# Editing a minibinder against 4-hydroxybenzoyl-CoA thioesterase

A strand phenylalanine in 4-hydroxybenzoyl-CoA thioesterase, from Pseudomonadota, offers a binder both a ring to pack against and a backbone to pair with. Here an 88-residue minibinder covers that residue and its surroundings. Every structure and every effect on binding below is computed rather than measured.

Target sequence: MSLFTTSYTVEWGDCDEAGIVFYPNYFYWLDCTFQRLLRGCGLGQRQLQARFGAVTPLVDVGLKFRAPARYDDVLSVSATVSDWQERRFRIAYRLTCGETLIAEGHELRAWAVLSDAGIRGAAVPDEFRSMLG

Starting binder: MSRRRREAAAGRRRAEAAANAIKEAFYAYGMDELEIRMRFEILPDDDPDDDYLPVRVITSVTTRKGGKSTTFHFPYILYVPKFRKKKR

A model of the two together, with the target as the first chain:
Amino acid sequence: MSLFTTSYTVEWGDCDEAGIVFYPNYFYWLDCTFQRLLRGCGLGQRQLQARFGAVTPLVDVGLKFRAPARYDDVLSVSATVSDWQERRFRIAYRLTCGETLIAEGHELRAWAVLSDAGIRGAAVPDEFRSMLG
Amino acid sequence: MSRRRREAAAGRRRAEAAANAIKEAFYAYGMDELEIRMRFEILPDDDPDDDYLPVRVITSVTTRKGGKSTTFHFPYILYVPKFRKKKR
């Protein structure tokens, strides 16, 4: 149950005209955080697909907000892969600015292998679980 | 063809409506909690020659104020690139 942490400086282009983050950017940052977590394990998208022939599409994602983030904030995003299911896995996220809690959330991702017919759901390999810890 | 274009345009308008509701919730005075959730379902591919898959999205916006919760749902269809292996 490893905790991965990274950060994002909120830029002018991430915000609406009132200076708070335009909400889809939070979800973009969750995906970016997951991609960075994978890279840290040697499983950037090219390596993941080369080694496993698989993709990890989103099934469900959510964020519960206590406060918005604003231009110039440094948003700390912590992630842990915590709920391993047969064909899916869950990532829990916590978003903070300094000591202020901005949001908590999750992603539920499926394990899917590439085939001639497109993608097909499959069991999460034990090897993949081991590499993420 | 033109059905996919109309569905995509309608989907974009519904996604914009969800975005506006969320923006208003962020600016609302006295809001205790705001939750945004999205669920995704790949729909049957009715045009296998197209590079895109239809995906149903349900965006749910829950607001809490003074112990009262209200949830709105915004269903729409997005067209996303098909998954495929990349060549080296």
């Amino acid at each position: 149950m490893s905790l991965f942490t990274t950060s994002y400086t909120v830029e002018w282009g991430d915000c609406d005209e009132a200076g708070i983050v335009f909400y889809p950017n939070y979800f973009y940052w969750l995906d970016c955080t997951f991609q960075r977590l994978l890279r840290g394990c040697g499983l950037g998208q090219r390596q993941l697909q080369a080694r496993f022939g698989a993709v990890t599409p989103l099934v469900d994602v959510g964020l519960k907000f206590r406060a918005p983030a604003r231009y110039d904030d440094v948003l700390s995003v912590s992630a842990t892969v915590s709920d391993w299911q047969e064909r899916r896995f869950r990532i829990a996220y916590r978003l903070t600015c300094g000591e202020t809690l901005i949001a908590e959330g999750h992603e539920l991702r499926a394990w899917a292998v590439l085939s001639d017919a497109g993608i097909r759901g499959a069991a999460v390999p034990d090897e993949f679980r081991s590499m993420l810890g | 063809m033109s059905r996919r274009r109309r569905e995509a345009a309608a989907g974009r308008r519904r996604a914009e409506a969800a975005a506006n509701a969320i923006k208003e919730a962020f600016y609302a005075y006295g809001m205790d909690e705001l939750e945004i959730r999205m669920r995704f379902e790949i729909l049957p591919d009715d045009d296998p020659d197209d590079d895109y898959l239809p995906v149903r999205v349900i965006t749910s916006v829950t607001t809490r104020k003074g112990g009262k919760s209200t949830t709105f749902h915004f269903p729409y269809i997005l067209y996303v690139p098909k998954f495929r292996k990349k060549k080296r």

The binder's first strand runs along the target, with L34, I36, M38 and F40 making backbone hydrogen bonds to target F65, L63, V61 and V59, respectively. Its first helix lies over target I20, Y23 and P68, and its loop residue F83 rests on target V55, L114 and I119. Each mutant is made from, and compared with, the best design so far, called the working design.

## Mutant 1: A19→G

The model suggests that A19→G leaves affinity about where it was. In the binder's helix, A19 sets its methyl group against target Y23, whereas glycine only grazes the ring. This small contact appears to contribute little, and the working design keeps alanine.

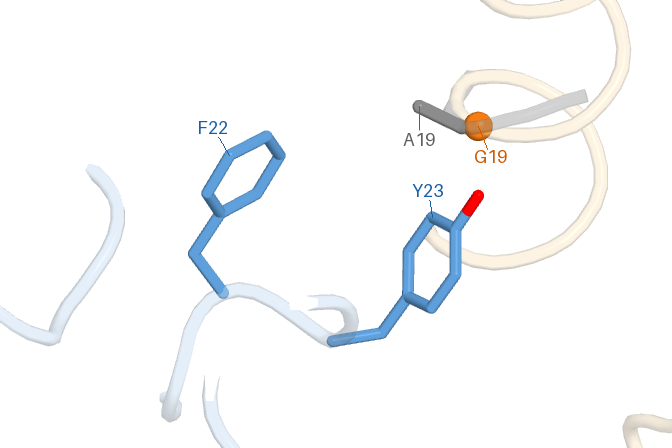
Binder A19→G beside target F22 and Y23, with the old side chain in gray, the new in orange and target residues in blue. The close-ups each come from a single predicted structure, whose polar contacts are dashed; the discussion ignores those that don't recur across predictions.

## Mutant 2: L34→W and K85→T

With L34→W and K85→T in place, the binder is predicted to bind about as well as before. Tryptophan keeps the strand's contacts with target F65 and reaches target Y23, while the loop threonine gains target L114. However, binder I22 and F26 lose packing, so gains and losses may cancel. Neither edit is kept.

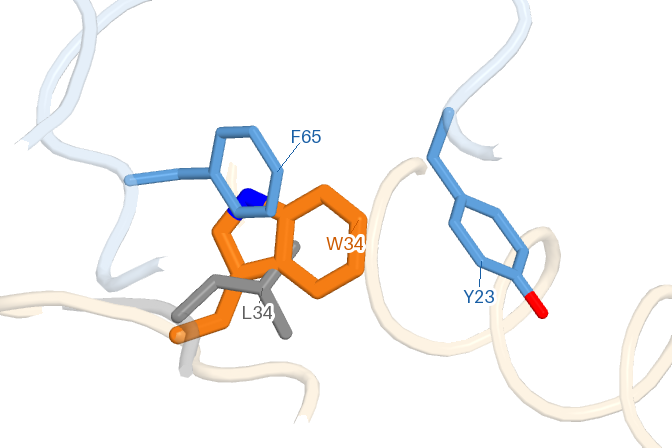
Binder L34→W with target Y23 and F65.

## Mutant 3: L34→H

L34→H gives a worse binder in the prediction and is discarded. Histidine preserves both the backbone bond and the packing with target F65, although binder F26 loses touch with that ring. A more polar side chain may suit this hydrophobic spot less well than leucine does.

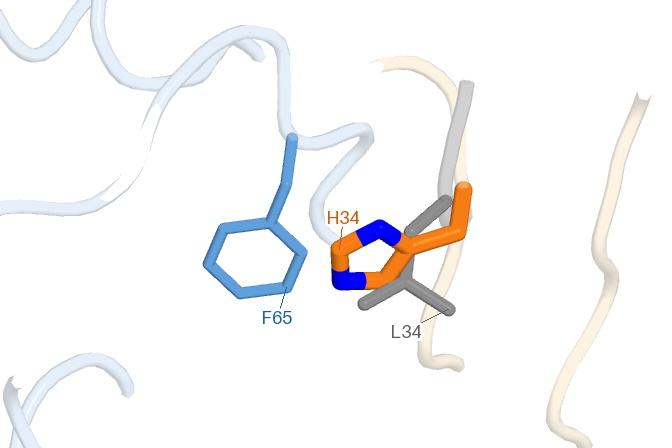
Binder L34→H with target F65.

## Mutant 4: L34→R and F83→L

For the mutant carrying L34→R and F83→L, computed affinity is far lower than the working design's. Arginine holds the backbone bond to target F65 but no longer packs against it. In the loop, leucine retains target L114 and I119 but loses V55. Helix contacts with target A18 and P68 also disappear. Thinner hydrophobic packing is a likely cause, though the blame cannot be divided. Both edits are dropped.

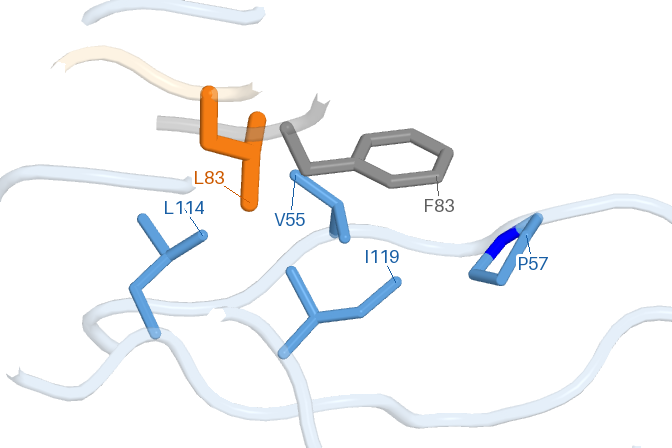
Binder F83→L among target V55, P57, L114 and I119.

## Mutant 5: F40→M and R84→K

Together, F40→M and R84→K leave modelled affinity essentially unchanged. Methionine keeps the strand bonded to target V59 and packed against L58 and V59, trading V61 for D60. The loop lysine merely brushes target Q49, where arginine had no lasting contact. A flexible hydrophobic side chain seems adequate at position 40, but neither edit is adopted.

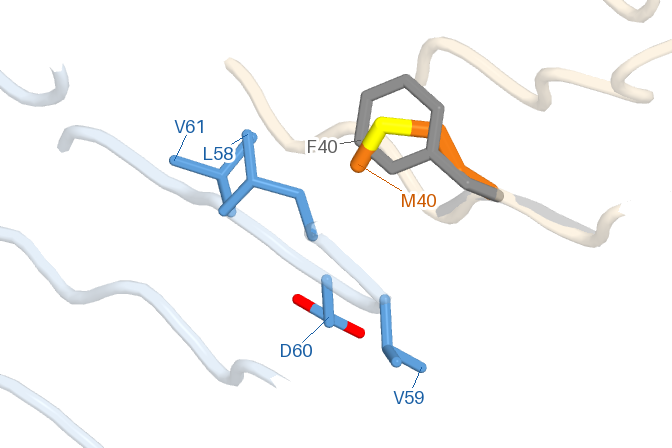
Binder F40→M along target L58, V59, D60 and V61.

## Mutant 6: Y27→K

With Y27→K in place, the binder is expected to hold the target about equally well. The helix tyrosine hydrogen-bonds to target D16 and lies against A18 and I20; lysine finds no stable partner. The salt bridge from binder E33 to target K64 also goes. These interactions appear dispensable here, though the working design stays as it is.

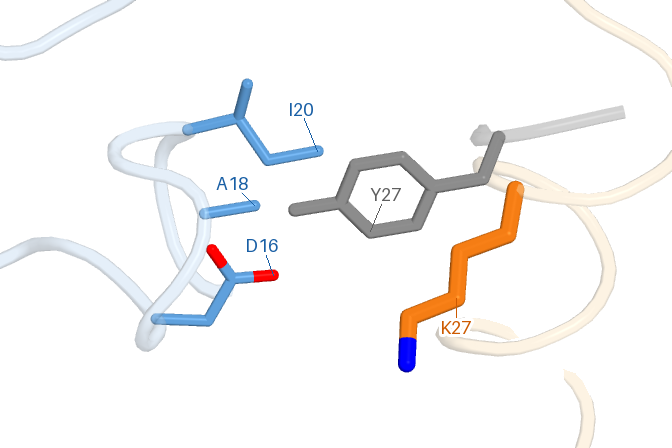
Binder Y27→K near target D16, A18 and I20.

## Mutant 7: F26→Y and F40→V

F26→Y with F40→V brings no appreciable change in predicted binding. The new helix tyrosine keeps target I20 but loses F65 and P68, while binder M31 gains target F65, R66 and A67, perhaps compensating. Valine gives up target L58 and V61 yet stays bonded to and packed against V59. Neither edit is carried forward.

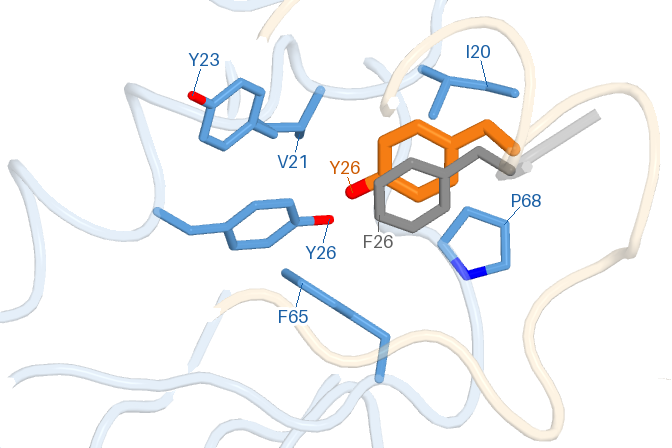
Binder F26→Y with target residues including I20, F65 and P68.

## Mutant 8: E33→Q and R39→L

After E33→Q and R39→L, computed affinity seems much the same as the working design's. Glutamine forfeits the salt bridge and packing with target K64 and only skims F65. Farther along the strand, leucine touches target D60 as arginine did. Neither charge looks essential, and both edits are set aside.

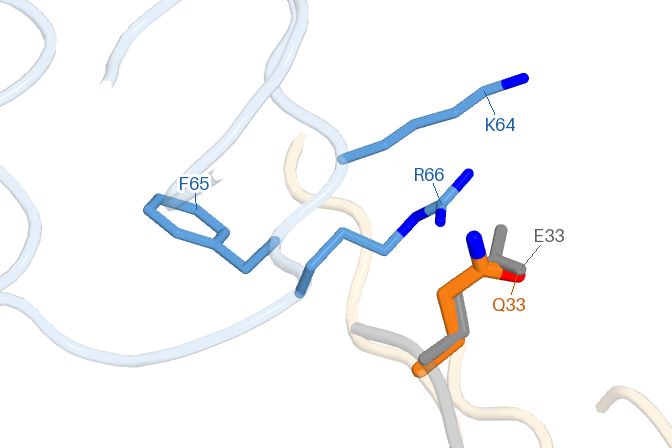
Binder E33→Q near target K64, F65 and R66.

## Mutant 9: L34→F and E35→D

The model suggests that L34→F with E35→D lowers affinity. Phenylalanine retains leucine's contacts with target F65, and aspartate stays against target K64 while adding a salt bridge to R66. Binder K85 gains target S115, but binder F26 and E33 lose packing. F26 loses the same contacts without penalty in mutant 2, so the contacts do not clearly explain the decline. The pair is rejected.

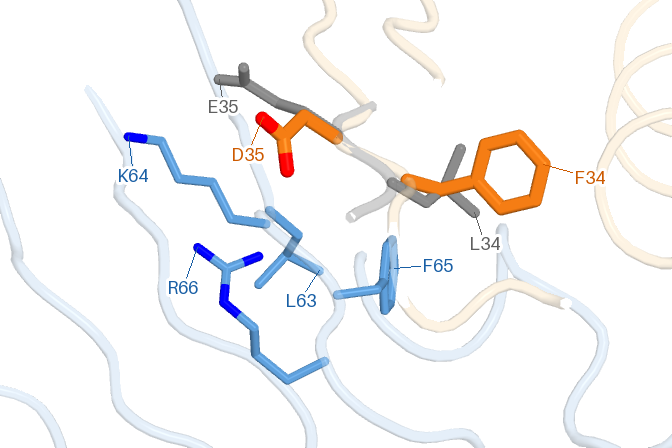
Binder L34→F and E35→D along target L63, K64, F65 and R66.

## Mutant 10: M38→E

With M38→E in place, the binder is predicted to bind better. Like methionine, glutamate lies against target F27 and V61 and bonds to the V61 backbone. The differences arise in the helix: binder E16 gains target Y23 and P24, and binder N20 hydrogen-bonds to target D16, while binder I22 and F26 lose packing.

Glutamate forms no salt bridge, so the benefit may be indirect, through a better seating of the helix. M38→E enters the working design.

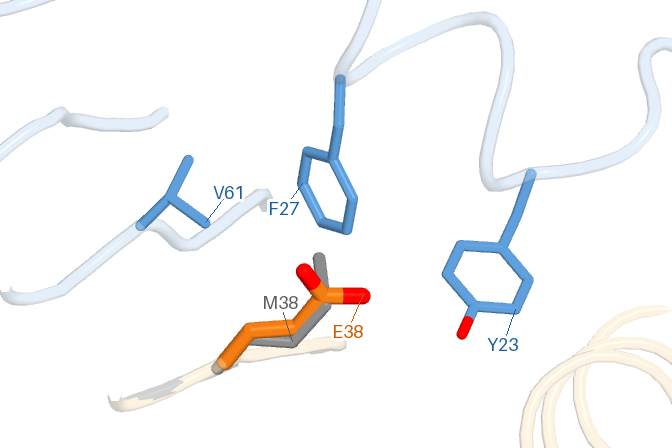
Binder M38→E with target Y23, F27 and V61.

## Mutant 11: E38→P and F40→V

E38→P with F40→V makes a far worse binder in the prediction. Proline still touches target F27 and V61, but it has no amide hydrogen, and the backbone bond to V61 is lost. Valine makes no lasting contact, the binder shifts, and the recent contacts of its E16 and N20 give way to others.

Because valine is tolerated in mutant 7, proline's interruption of strand pairing is the likelier cause, although it is not tested alone. Both edits are discarded.

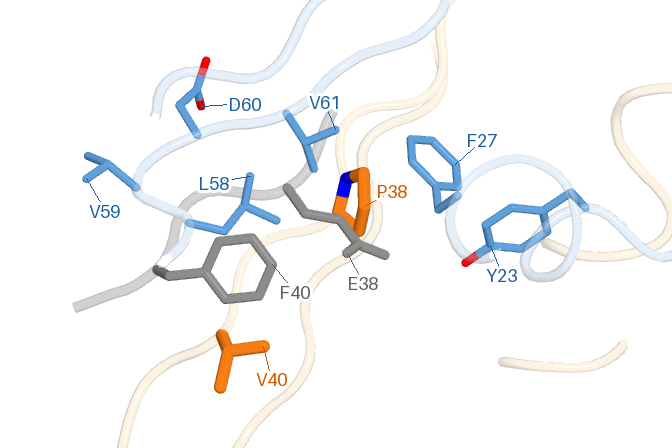
Binder E38→P and F40→V with target F27 and the stretch from L58 to V61.

## Mutant 12: E38→W and R88→Q

The mutant with E38→W and R88→Q has lower modelled affinity than the working design. Tryptophan keeps glutamate's contacts and adds target Y23, while loop position 88 remains unengaged. Binder E16 and A19 lose their hold on target Y23 as binder I22 and F26 move onto it. The large ring may disturb the helix's seating, and neither edit is kept.

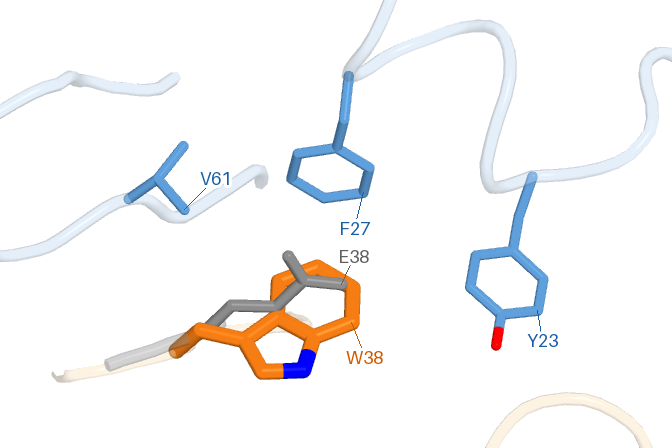
Binder E38→W with target Y23, F27 and V61.

## Mutant 13: K23→F and Y27→F

According to the model, K23→F with Y27→F raises affinity. Binder K23 forms a salt bridge with target D16, bonds to the backbone of target V21 and touches target Y23. Phenylalanine exchanges the polar links for a place among target I20, Y23, Y26 and F65. One helical turn along, binder F27 keeps packing on target A67 and P68 but loses I20 and the hydrogen bond to the A67 backbone. Binder E38 also leaves target F27.

Filling the aromatic cluster plausibly outweighs the lost polar bonds, though the edits are not tested separately. Both join the working design.

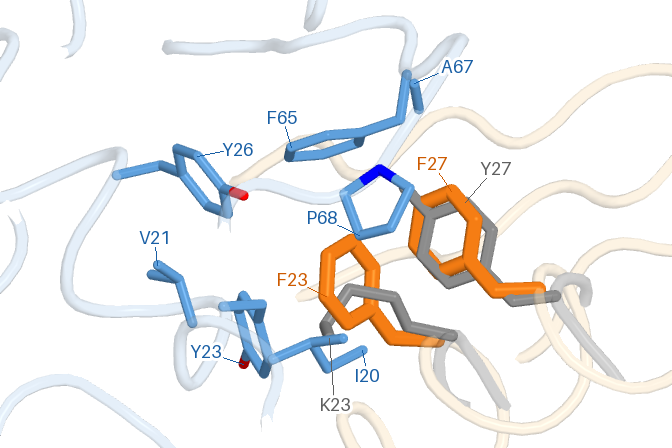
Binder K23→F and Y27→F among target I20, Y23, Y26, F65, A67 and P68.

## Mutant 14: E35→R and F40→W

With E35→R and F40→W, expected binding is about the same. Arginine lies against target K64 as glutamate did, despite the reversed charge. Tryptophan keeps target L58 and V59, including the backbone bond, but loses V61, and binder R37 leaves target G62. The extra bulk brings no evident benefit, and neither edit is retained.

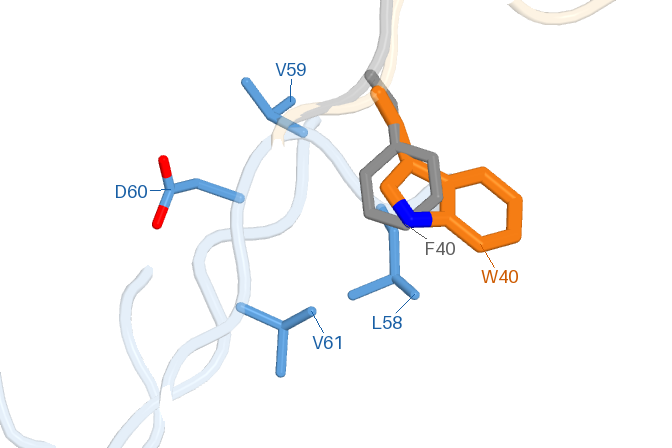
Binder F40→W along target L58, V59, D60 and V61.

## Mutant 15: E24→R

E24→R produces no real change in predicted binding. The helix glutamate touches target A18 and sits close to the like charge of target D16. Arginine forms salt bridges with target D16 and E17 and also reaches I20. The chemistry looks more favorable, but the cost of stripping water from the charges may offset it. Glutamate stays.

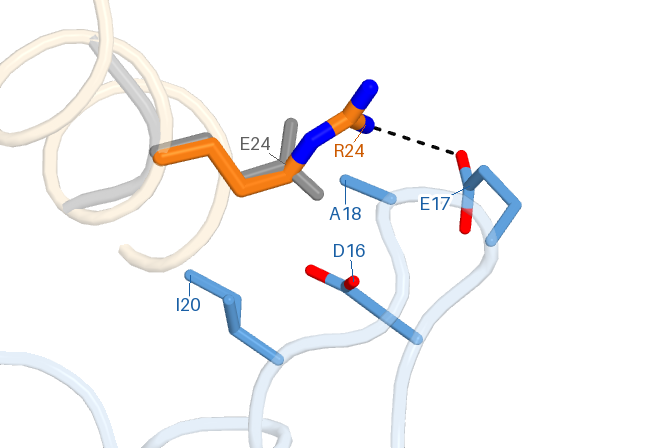
Binder E24→R with target D16, E17, A18 and I20.

## Mutant 16: E38→D

The E38→D mutant's computed affinity is about level with the working design's. Aspartate preserves both the backbone bond and the packing with target V61, suggesting that glutamate's extra length is unnecessary at this stage. The edit is not adopted.

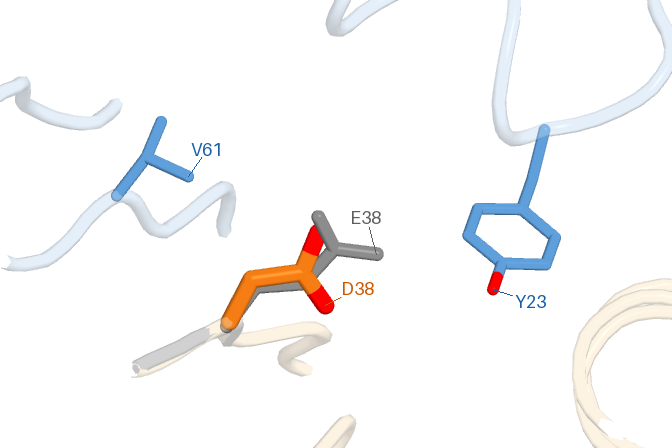
Binder E38→D with target Y23 and V61.

## Mutant 17: E24→V and K85→H

The model suggests that E24→V with K85→H leaves affinity roughly where it was. Valine removes the like charge beside target D16 and packs against A18 and I20, while histidine gives up the loop's contacts with target L114 and S115. The effects may be small or may cancel, and neither edit is kept.

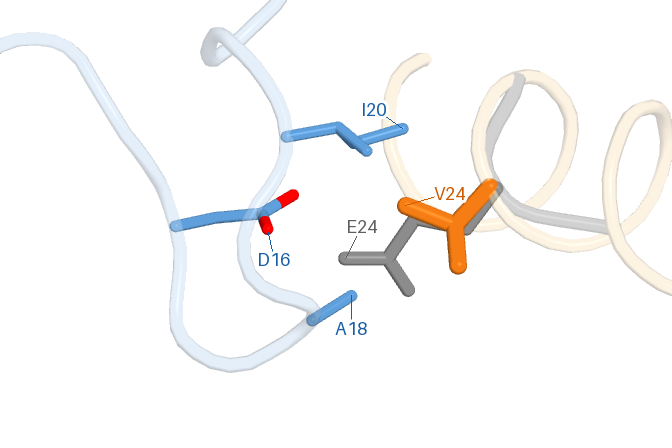
Binder E24→V with target D16, A18 and I20.

## The final design

The best design overall is mutant 13, which carries K23→F, Y27→F and M38→E. It is predicted to bind far better than the starting binder, and its interface is modelled with confidence.

Final binder: MSRRRREAAAGRRRAEAAANAIFEAFFAYGMDELEIRERFEILPDDDPDDDYLPVRVITSVTTRKGGKSTTFHFPYILYVPKFRKKKR

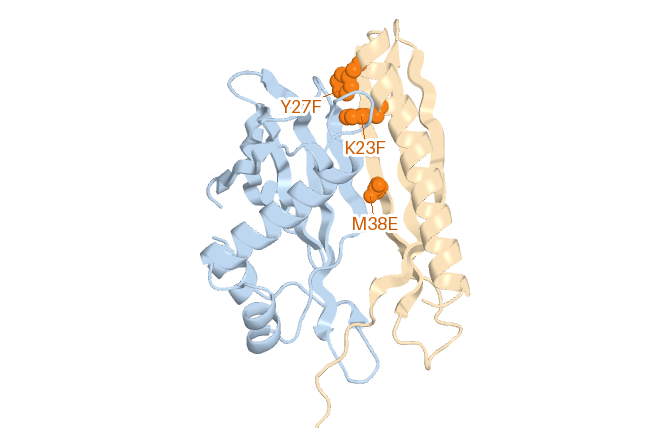
The whole final complex, with the target in pale blue, the binder in pale orange and side chains that differ from the start as orange spheres.

## What this target wants from a binder

The predictions favor unbroken strand pairing between binder positions 34, 36, 38 and 40 and target F65, L63, V61 and V59. Leucine suits position 34, and an acidic residue suits 38, apparently through its effect on the helix. Position 40 accepts hydrophobic side chains of several sizes while the pairing holds. Binder I36 and F83 supply further hydrophobic packing, although I36 is never varied and F83 never alone.

On the helix, the predictions favor phenylalanines at 23 and 27 together, the former among target I20, Y23, Y26 and F65, the latter against target A67 and P68. Binder E16 and N20 add contacts around target Y23 and D16. Extra salt bridges bring no predicted gain in these mutants.

The predictions argue against histidine at 34 and, less certainly because they come paired with other edits, against arginine or phenylalanine at 34, leucine at 83, and tryptophan or especially proline at 38.